# Minibinder edits against a HigA antidote protein

The target is a bacterial HigA family addiction module antidote protein.

Target sequence: MKSPLHPGCSIKENCLDPLGLNVTEAAKVLGVTRHTLSRVLNGHAAISPEMAIRLEKAGWSNAEFWLRR

Starting minibinder: SEMQRRAQHFVDYNVKKYNLEEASKEELDELIRELQRENRRNEKSIKEAIKEIPEMSETERALFITLMTKHLAISLLIEKLRKLQ

Predicted starting complex, target first:
């Protein structure tokens, strides 16, 4: 764990907690259902290429970062 | 406003999480440079999104508001870090 721009590997730590977003709000931003996002956050689903692109469009790192995870 | 509230939360969150009040000047300078670079990226994304405002979906508008919020949040964090030096 290094800095505010490199907080770790998780969407929760990188994207949600720093802005105080809950799962419902984040799902709206990413254009997915709450269920879909929850599965990714809990480790029950991988980050899809489509979600990685949406994370990048929201200004959260780039898609390559998320797909390497 | 909601945007300003989230931006202030970002500042408070990071100052606490990374113990920035005890960071060295060199660490703060490096972080400021990284934050400025990220804000230039955010500005580019915002400029691209502005071209599409008349046709934004609800999801696209949420993405845009999030980008604007991140830009403000990073700007406020840079100001905070400069005060810590």
């Amino acid at each position: 764990m290094k800095s505010p721009l490199h907080p770790g590997c998780s969407i929760k730590e990188n994207c949600l907690d720093p802005l105080g977003l809950n799962v419902t709000e984040a799902a709206k931003v990413l254009g997915v259902t709450r269920h879909t996002l929850s599965r990714v956050l809990n480790g029950h689903a991988a980050i899809s290429p489509e979600m990685a692109i949406r994370l990048e469009k929201a200004g959260w790192s780039n898609a390559e970062f998320w797909l390497r995870r | 406003s909601e945007m300003q509230r989230r931006a202030q939360h970002f500042v408070d969150y990071n100052v606490k999480k990374y113990n920035l009040e005890e960071a060295s000047k060199e660490e703060l300078d490096e972080l400021i440079r990284e934050l400025q670079r990220e804000n230039r990226r955010n500005e580019k994304s915002i400029k691209e999104a502005i071209k599409e405002i008349p046709e934004m979906s609800e999801t696209e508008r949420a993405l845009f508001i999030t980008l604007m919020t991140k830009h403000l949040a990073i700007s406020l964090l840079i100001e905070k870090l400069r005060k810590l030096q």

All structures and binding outcomes here are computed predictions, and none has been measured in an assay.

## E34->V + L67->M

Binder E34, in helix 2, grazes target S3, L5 and H6, while binder L67, in helix 3, packs against target A58. The mutant is about as good a predicted binder as the starting design, which remains the template. V34 rests on target W66, but M67 only brushes target K57 and A58. Gains and losses in packing may cancel.

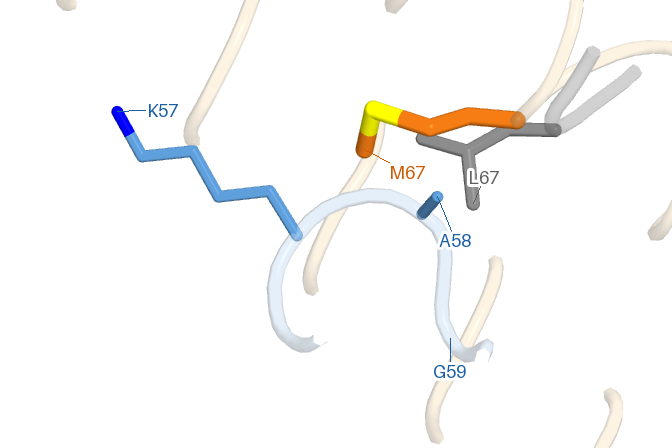
L67->M beside target K57, A58 and G59, with the old side chain gray, the new one orange and target residues blue. Only one of the repeated predictions is pictured each time, with dashes for its possible hydrogen bonds; the discussion ignores those that don't recur across predictions.

## Y18->H + L63->P

Binder Y18, in helix 1, lies against target K2, S3, P4 and P7 and hydrogen-bonds to the S3 backbone. Binder L63, in helix 3, touches target V29 and A58. This pair gives a better predicted binder and becomes the template.

H18 makes no lasting contact, and other binder residues release target P4 and L5, so the target's N-terminal stretch appears dispensable. P63 sits against target R54, K57 and A58, and binder T66 also reaches A58. Compact proline may seat helix 3 more closely, though neither edit is tested alone.

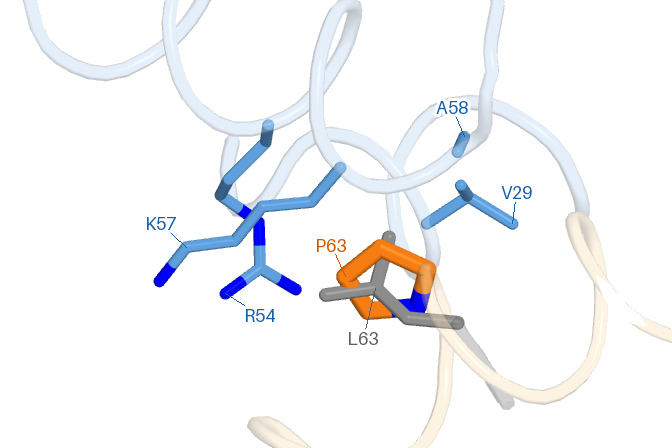
L63->P with target V29, R54, K57 and A58.

## Y13->G + K70->H

In helix 1, binder Y13 covers target D17 and P18. In helix 3, K70 hydrogen-bonds to the backbone of target G59 and leans on target W60. The mutant is a far poorer predicted binder, with no reliable placement on the target. Glycine removes the ring and tends to weaken helices, while histidine lacks lysine's reach, so either could be responsible.

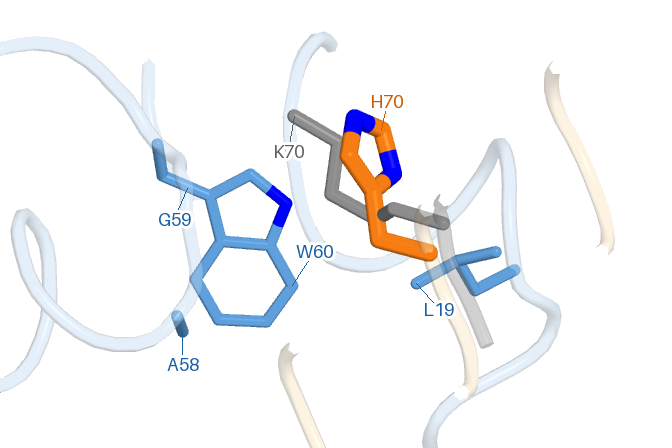
K70->H overlaid on the template's pose, near target L19, A58, G59 and W60.

## A62->L + L67->D

Both binder positions lie in helix 3, A62 against target V29 and L67 against target A58. A much poorer predicted binder results, and its pose is uncertain. Aspartate puts a charge at a nonpolar contact, which is probably costly, although the added bulk at 62 could also matter.

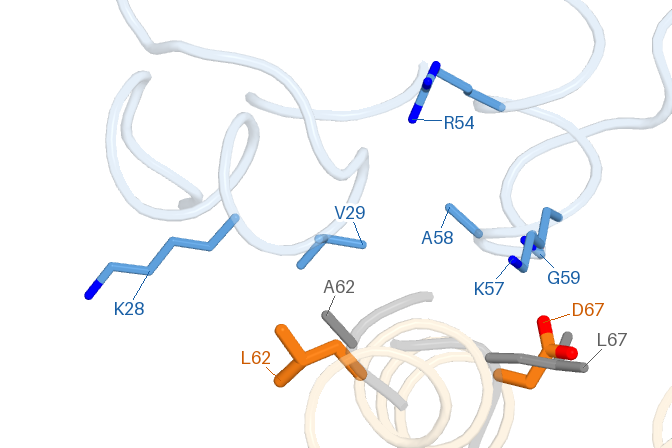
A62->L + L67->D with target K28, V29, R54, K57, A58 and G59.

## H9->N + E38->D

Binder H9, in helix 1, hydrogen-bonds to the backbone of target D17 and packs against target L19 and G20. E38, in helix 2, has no stable contact in the template. The edits make a far poorer predicted binder that cannot be placed with confidence. Losing the histidine ring is the likelier cause, though aspartate also suits a helix less well than glutamate.

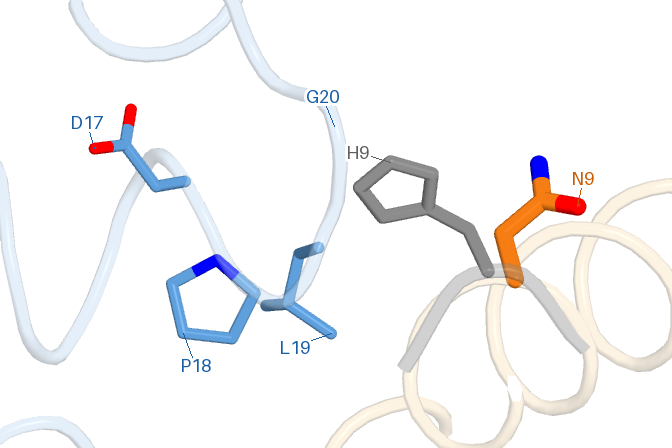
H9->N beside target D17, P18, L19 and G20.

## R6->K + H9->N

Binder R6, in helix 1, hydrogen-bonds to the backbone of target L19 and G20, lies along target L21 and forms a salt bridge with target E25. H9 holds the same stretch one turn away. This mutant is a much poorer predicted binder, without a dependable pose. Lysine keeps the charge but has fewer hydrogen-bond donors, though H9->N could explain the loss by itself.

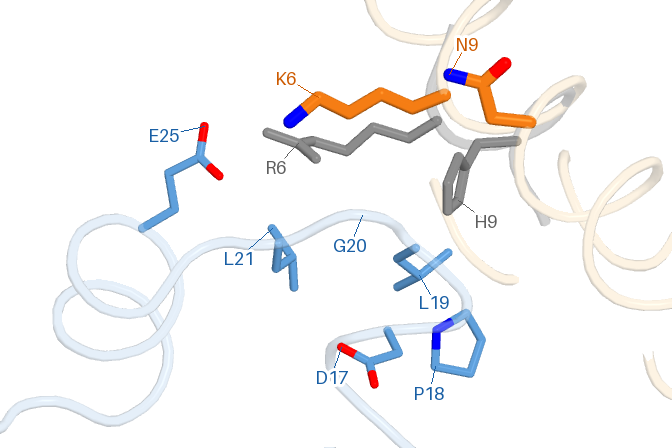
R6->K + H9->N overlaid on the template's pose, near target D17 through L21 and E25.

## F10->M + Y13->H

Binder F10, in helix 1, packs against target P18 and L19 and shares a backbone hydrogen bond with P18. Y13 covers target D17 and P18. Changing both yields a far poorer predicted binder with no settled position. Aromatic rings pack well against proline, and a flexible methionine and a smaller histidine may not enclose P18 adequately.

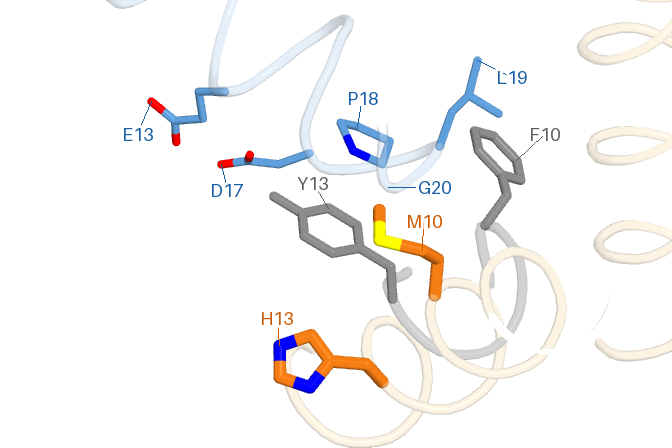
F10->M + Y13->H overlaid on the template's pose, near target E13 and D17 through G20.

## S45->Q + K70->I

Binder S45, in helix 2, makes no lasting contact, while K70 touches target W60 and the G59 backbone. The mutant is a better predicted binder and takes over as the template.

The longer Q45 hydrogen-bonds to the backbone of target E56 and K57. I70 gives up lysine's hydrogen bond and packs against target L19, G59 and W60, a nonpolar patch that plausibly suits it. Binder L67 also gains a backbone hydrogen bond to target A58. Both edits may contribute.

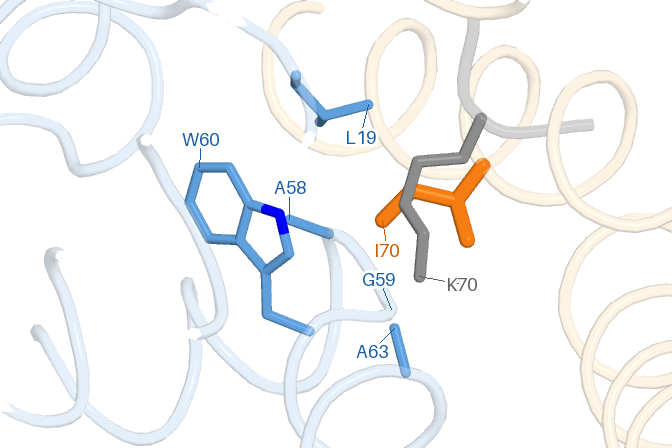
K70->I with target L19, A58, G59, W60 and A63.

## H18->M + I74->V

Neither binder H18 in helix 1 nor I74 in helix 3 touches the target consistently. The result is neither a better nor a poorer predicted binder to any clear degree, and the template stays. M18 and V74 also lack steady contacts, which probably explains the tolerance.

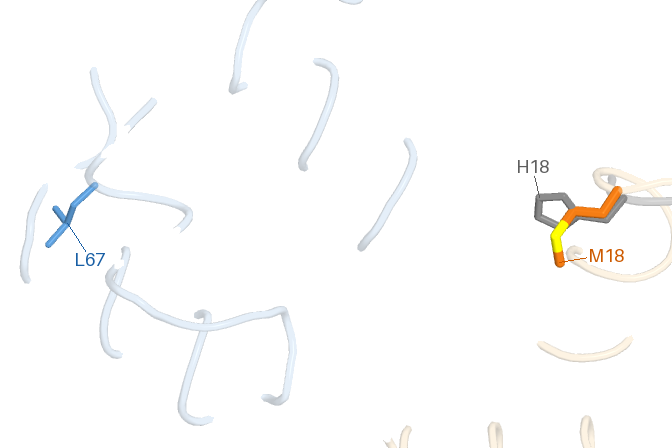
Binder H18->M near target L67.

## L31->I + L67->F

Binder L31, in helix 2, has no steady contact in the template, while L67 packs against target A58 and shares a backbone hydrogen bond with it. Here the mutant is a poorer predicted binder. I31 stays out of contact. F67 touches target A58 and G59, but the backbone bond disappears, as do both bonds from binder Q45. The larger ring may push this part of the interface apart.

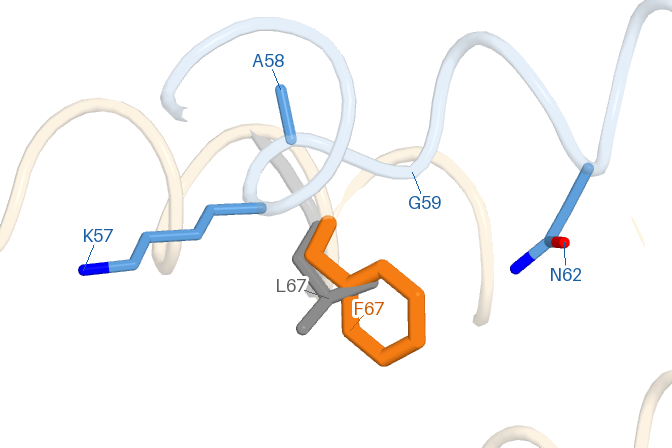
L67->F beside target K57, A58, G59 and N62.

## Y13->H + E34->W

Binder Y13 rests on target D17 and P18, and E34 no longer has a regular contact. Together the edits give a much poorer predicted binder with an unresolved pose. F10 is intact this time, which suggests that histidine is an inadequate substitute at 13, although the bulky W34 is not ruled out.

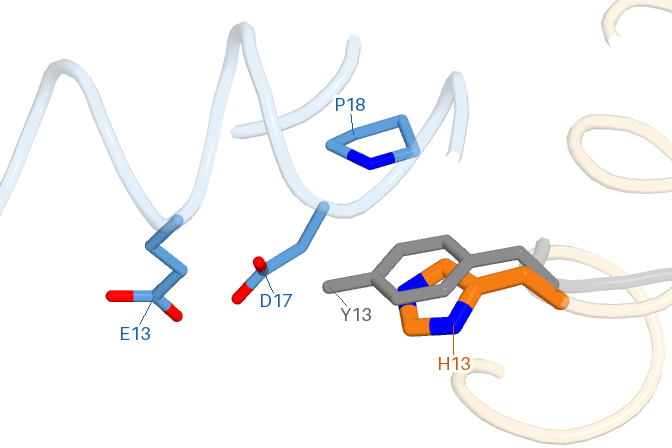
Y13->H overlaid on the template's pose, near target E13, D17 and P18.

## Y13->A + L67->F

These edits replace the binder's ring over target D17 and P18 and its leucine against target A58. The mutant is a far poorer predicted binder and has no trustworthy pose. F67 caused no such collapse alongside L31->I, so the lost tyrosine packing probably accounts for the extra damage.

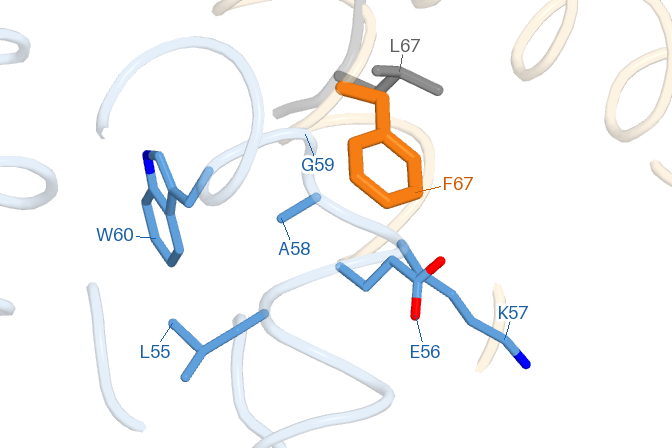
L67->F overlaid on the template's pose, near target L55 through W60.

## E38->V + R41->G

Binder E38 and R41 lie in helix 2, and neither holds the target steadily. The pair makes a much poorer predicted binder whose placement is unclear. Contacts do not explain this. Valine and especially glycine are less favorable in helices, so the binder's own fold may suffer.

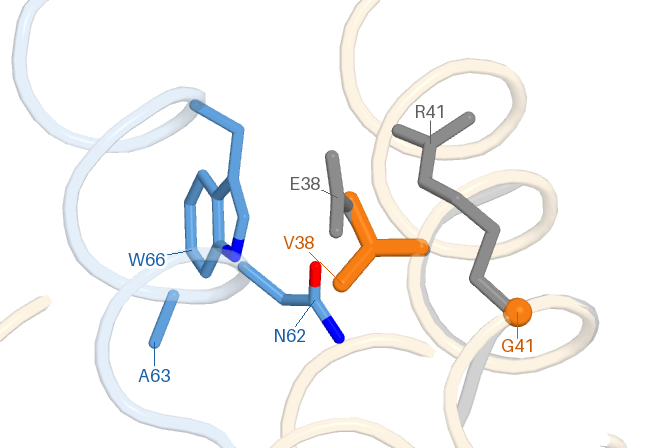
E38->V + R41->G overlaid on the template's pose, near target N62, A63 and W66.

## R6->A + H9->N

Binder R6 and H9 together hold the backbone at target D17, L19 and G20, and R6 pairs with target E25. A far poorer predicted binder emerges, with no credible pose. Alanine can supply none of arginine's polar contacts, but H9->N again prevents assigning the loss to one edit.

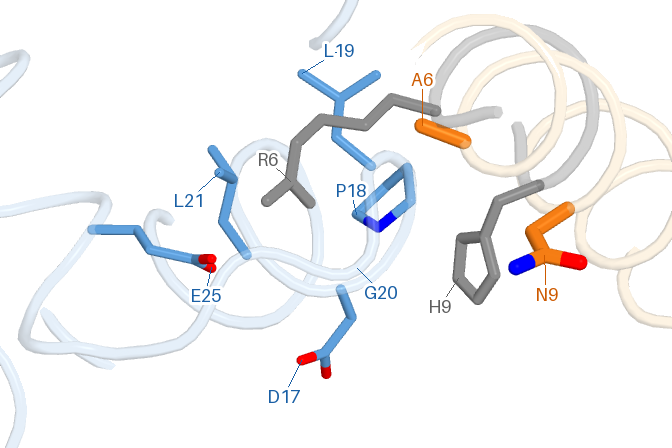
R6->A + H9->N overlaid on the template's pose, near target D17 through L21 and E25.

## R6->M + I74->V

Binder R6 engages target L19, G20, L21 and E25, while I74 has no stable contact. This mutant is a much poorer predicted binder and cannot be positioned reliably. Since V74 was tolerated earlier, R6->M is the likely cause. Methionine mimics arginine's nonpolar stem but lacks its charge and hydrogen-bond donors.

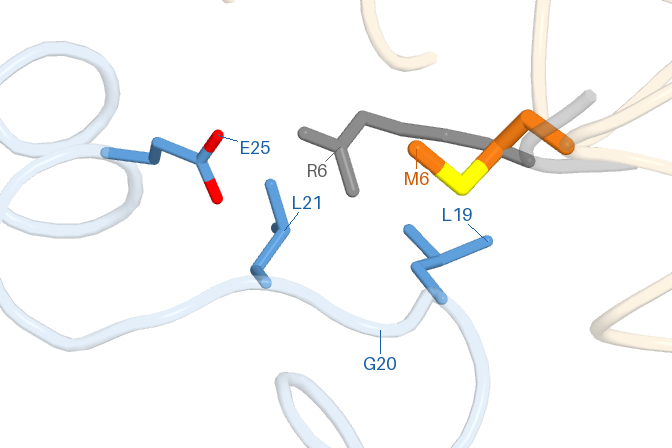
R6->M overlaid on the template's pose, near target L19, G20, L21 and E25.

## R6->S + H18->F

Binder R6 links the backbone of target L19 and G20 to target E25, and H18 has no consistent partner. The outcome is a far poorer predicted binder, its pose undetermined. Position 18 has already accepted methionine, so suspicion falls on serine, which is probably too short to span the arginine's site.

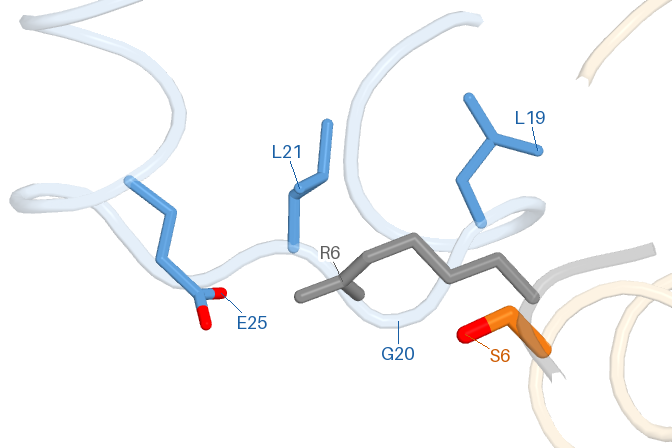
R6->S overlaid on the template's pose, near target L19, G20, L21 and E25.

## K17->R + A62->L

Binder K17, in helix 1, forms a salt bridge with target E13, and A62 just brushes target K28 and V29. The edits produce a better predicted binder, which becomes the template.

R17 keeps the salt bridge, packs against target E13 and hydrogen-bonds to both its backbone and target N14. L62 packs against target K28 and V29. Binder Y13 gains a bond to the target E13 backbone and T66 reaches target V29, while H9 leaves target L19 and G20 and bonds to the P18 backbone. Extra donors and fuller packing may both help. The result also points to L67->D as the problem in the earlier A62->L mutant.

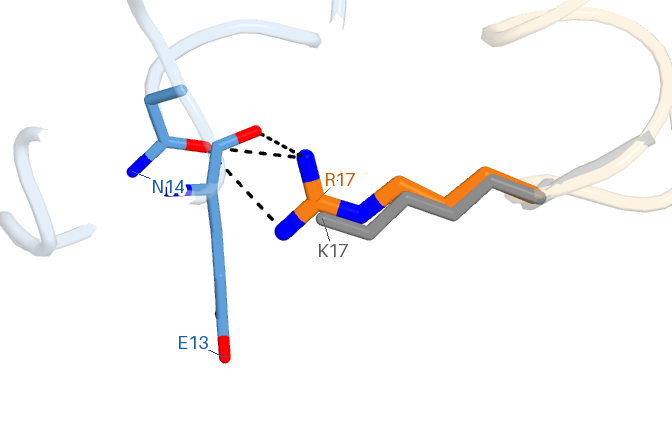
K17->R beside target E13 and N14, with the old binder overlaid on the new pose.

## Y13->E + E27->G

Binder Y13 now bonds to the backbone of target E13 as well as covering target D17 and P18. E27, in helix 2, grazes target K2. The mutant is a much poorer predicted binder with no convincing pose. Glutamate removes the ring and brings negative charge toward two acidic target residues, and glycine may also loosen helix 2.

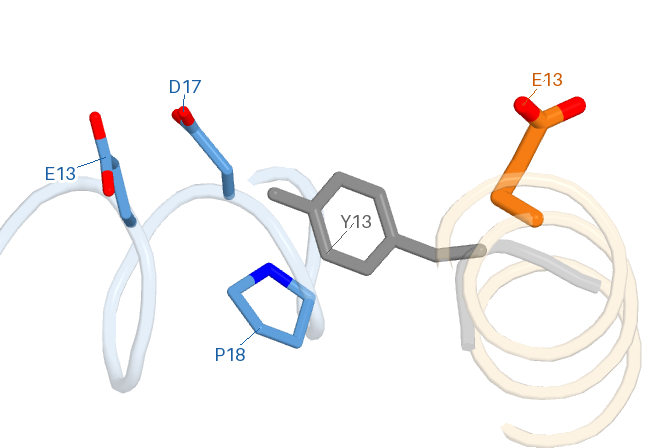
Binder Y13->E overlaid on the template's pose, near target E13, D17 and P18.

## R6->Q + N14->D

Binder R6 retains its hold on target L19, G20, L21 and E25, while N14, also in helix 1, lightly touches target P18. These edits give a far poorer predicted binder that finds no dependable placement. Glutamine can donate hydrogen bonds but is shorter than arginine and uncharged. D14 may add repulsion from the acidic target surface nearby.

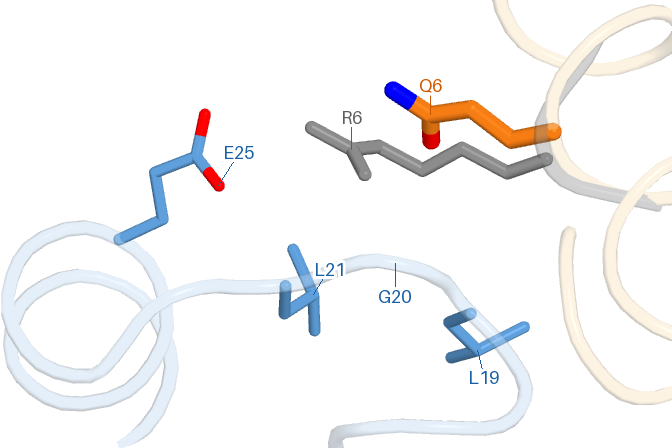
R6->Q overlaid on the template's pose, near target L19, G20, L21 and E25.

## Final design

The best design carries K17->R + Y18->H + S45->Q + A62->L + L63->P + K70->I. It is a far better predicted binder than the starting design, with a confidently modelled interface.

Final sequence: SEMQRRAQHFVDYNVKRHNLEEASKEELDELIRELQRENRRNEKQIKEAIKEIPEMSETERLPFITLMTIHLAISLLIEKLRKLQ

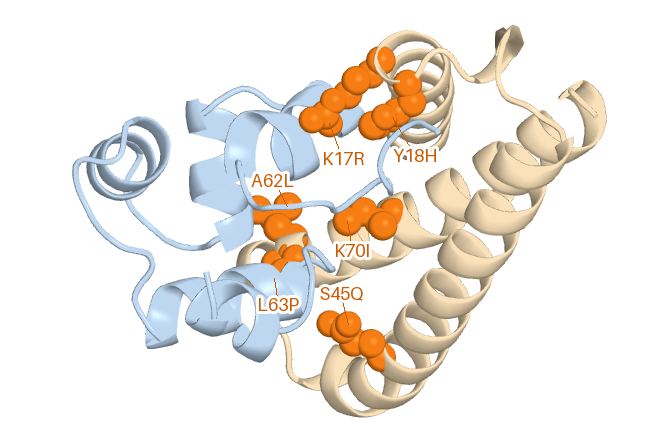
The whole final complex, with the target pale blue, the binder pale orange and side chains that differ from the start as orange spheres.

## What this target wants from a binder

The predictions favor a helix 1 that holds the target from E13 to E25. Arginines at binder positions 6 and 17 pair with target E25 and E13 while also bonding to the target backbone. Between them, the rings of F10 and Y13 cover target P18, and H9 bonds to its backbone. Every mutant that changes 6, 9, 10 or 13 is a far poorer predicted binder. All carry a second edit, so the evidence is strongest for the repeatedly varied R6 and Y13.

In helix 3, the predictions favor uncharged, mostly nonpolar side chains of modest size: L62 on target K28 and V29, P63 on K57 and A58, T66 on V29, A58 and W60, L67 beside A58, and I70 on L19, G59 and W60. Helix 2 contributes Q45, which is long enough to reach the target E56 backbone.

The models disfavor an acid or a large ring at binder position 67, an acid at 13 and, more tentatively, residues that weaken helix 2. Binder positions 18 and 74 allow some variation, and contact with the target's N-terminal stretch appears unnecessary.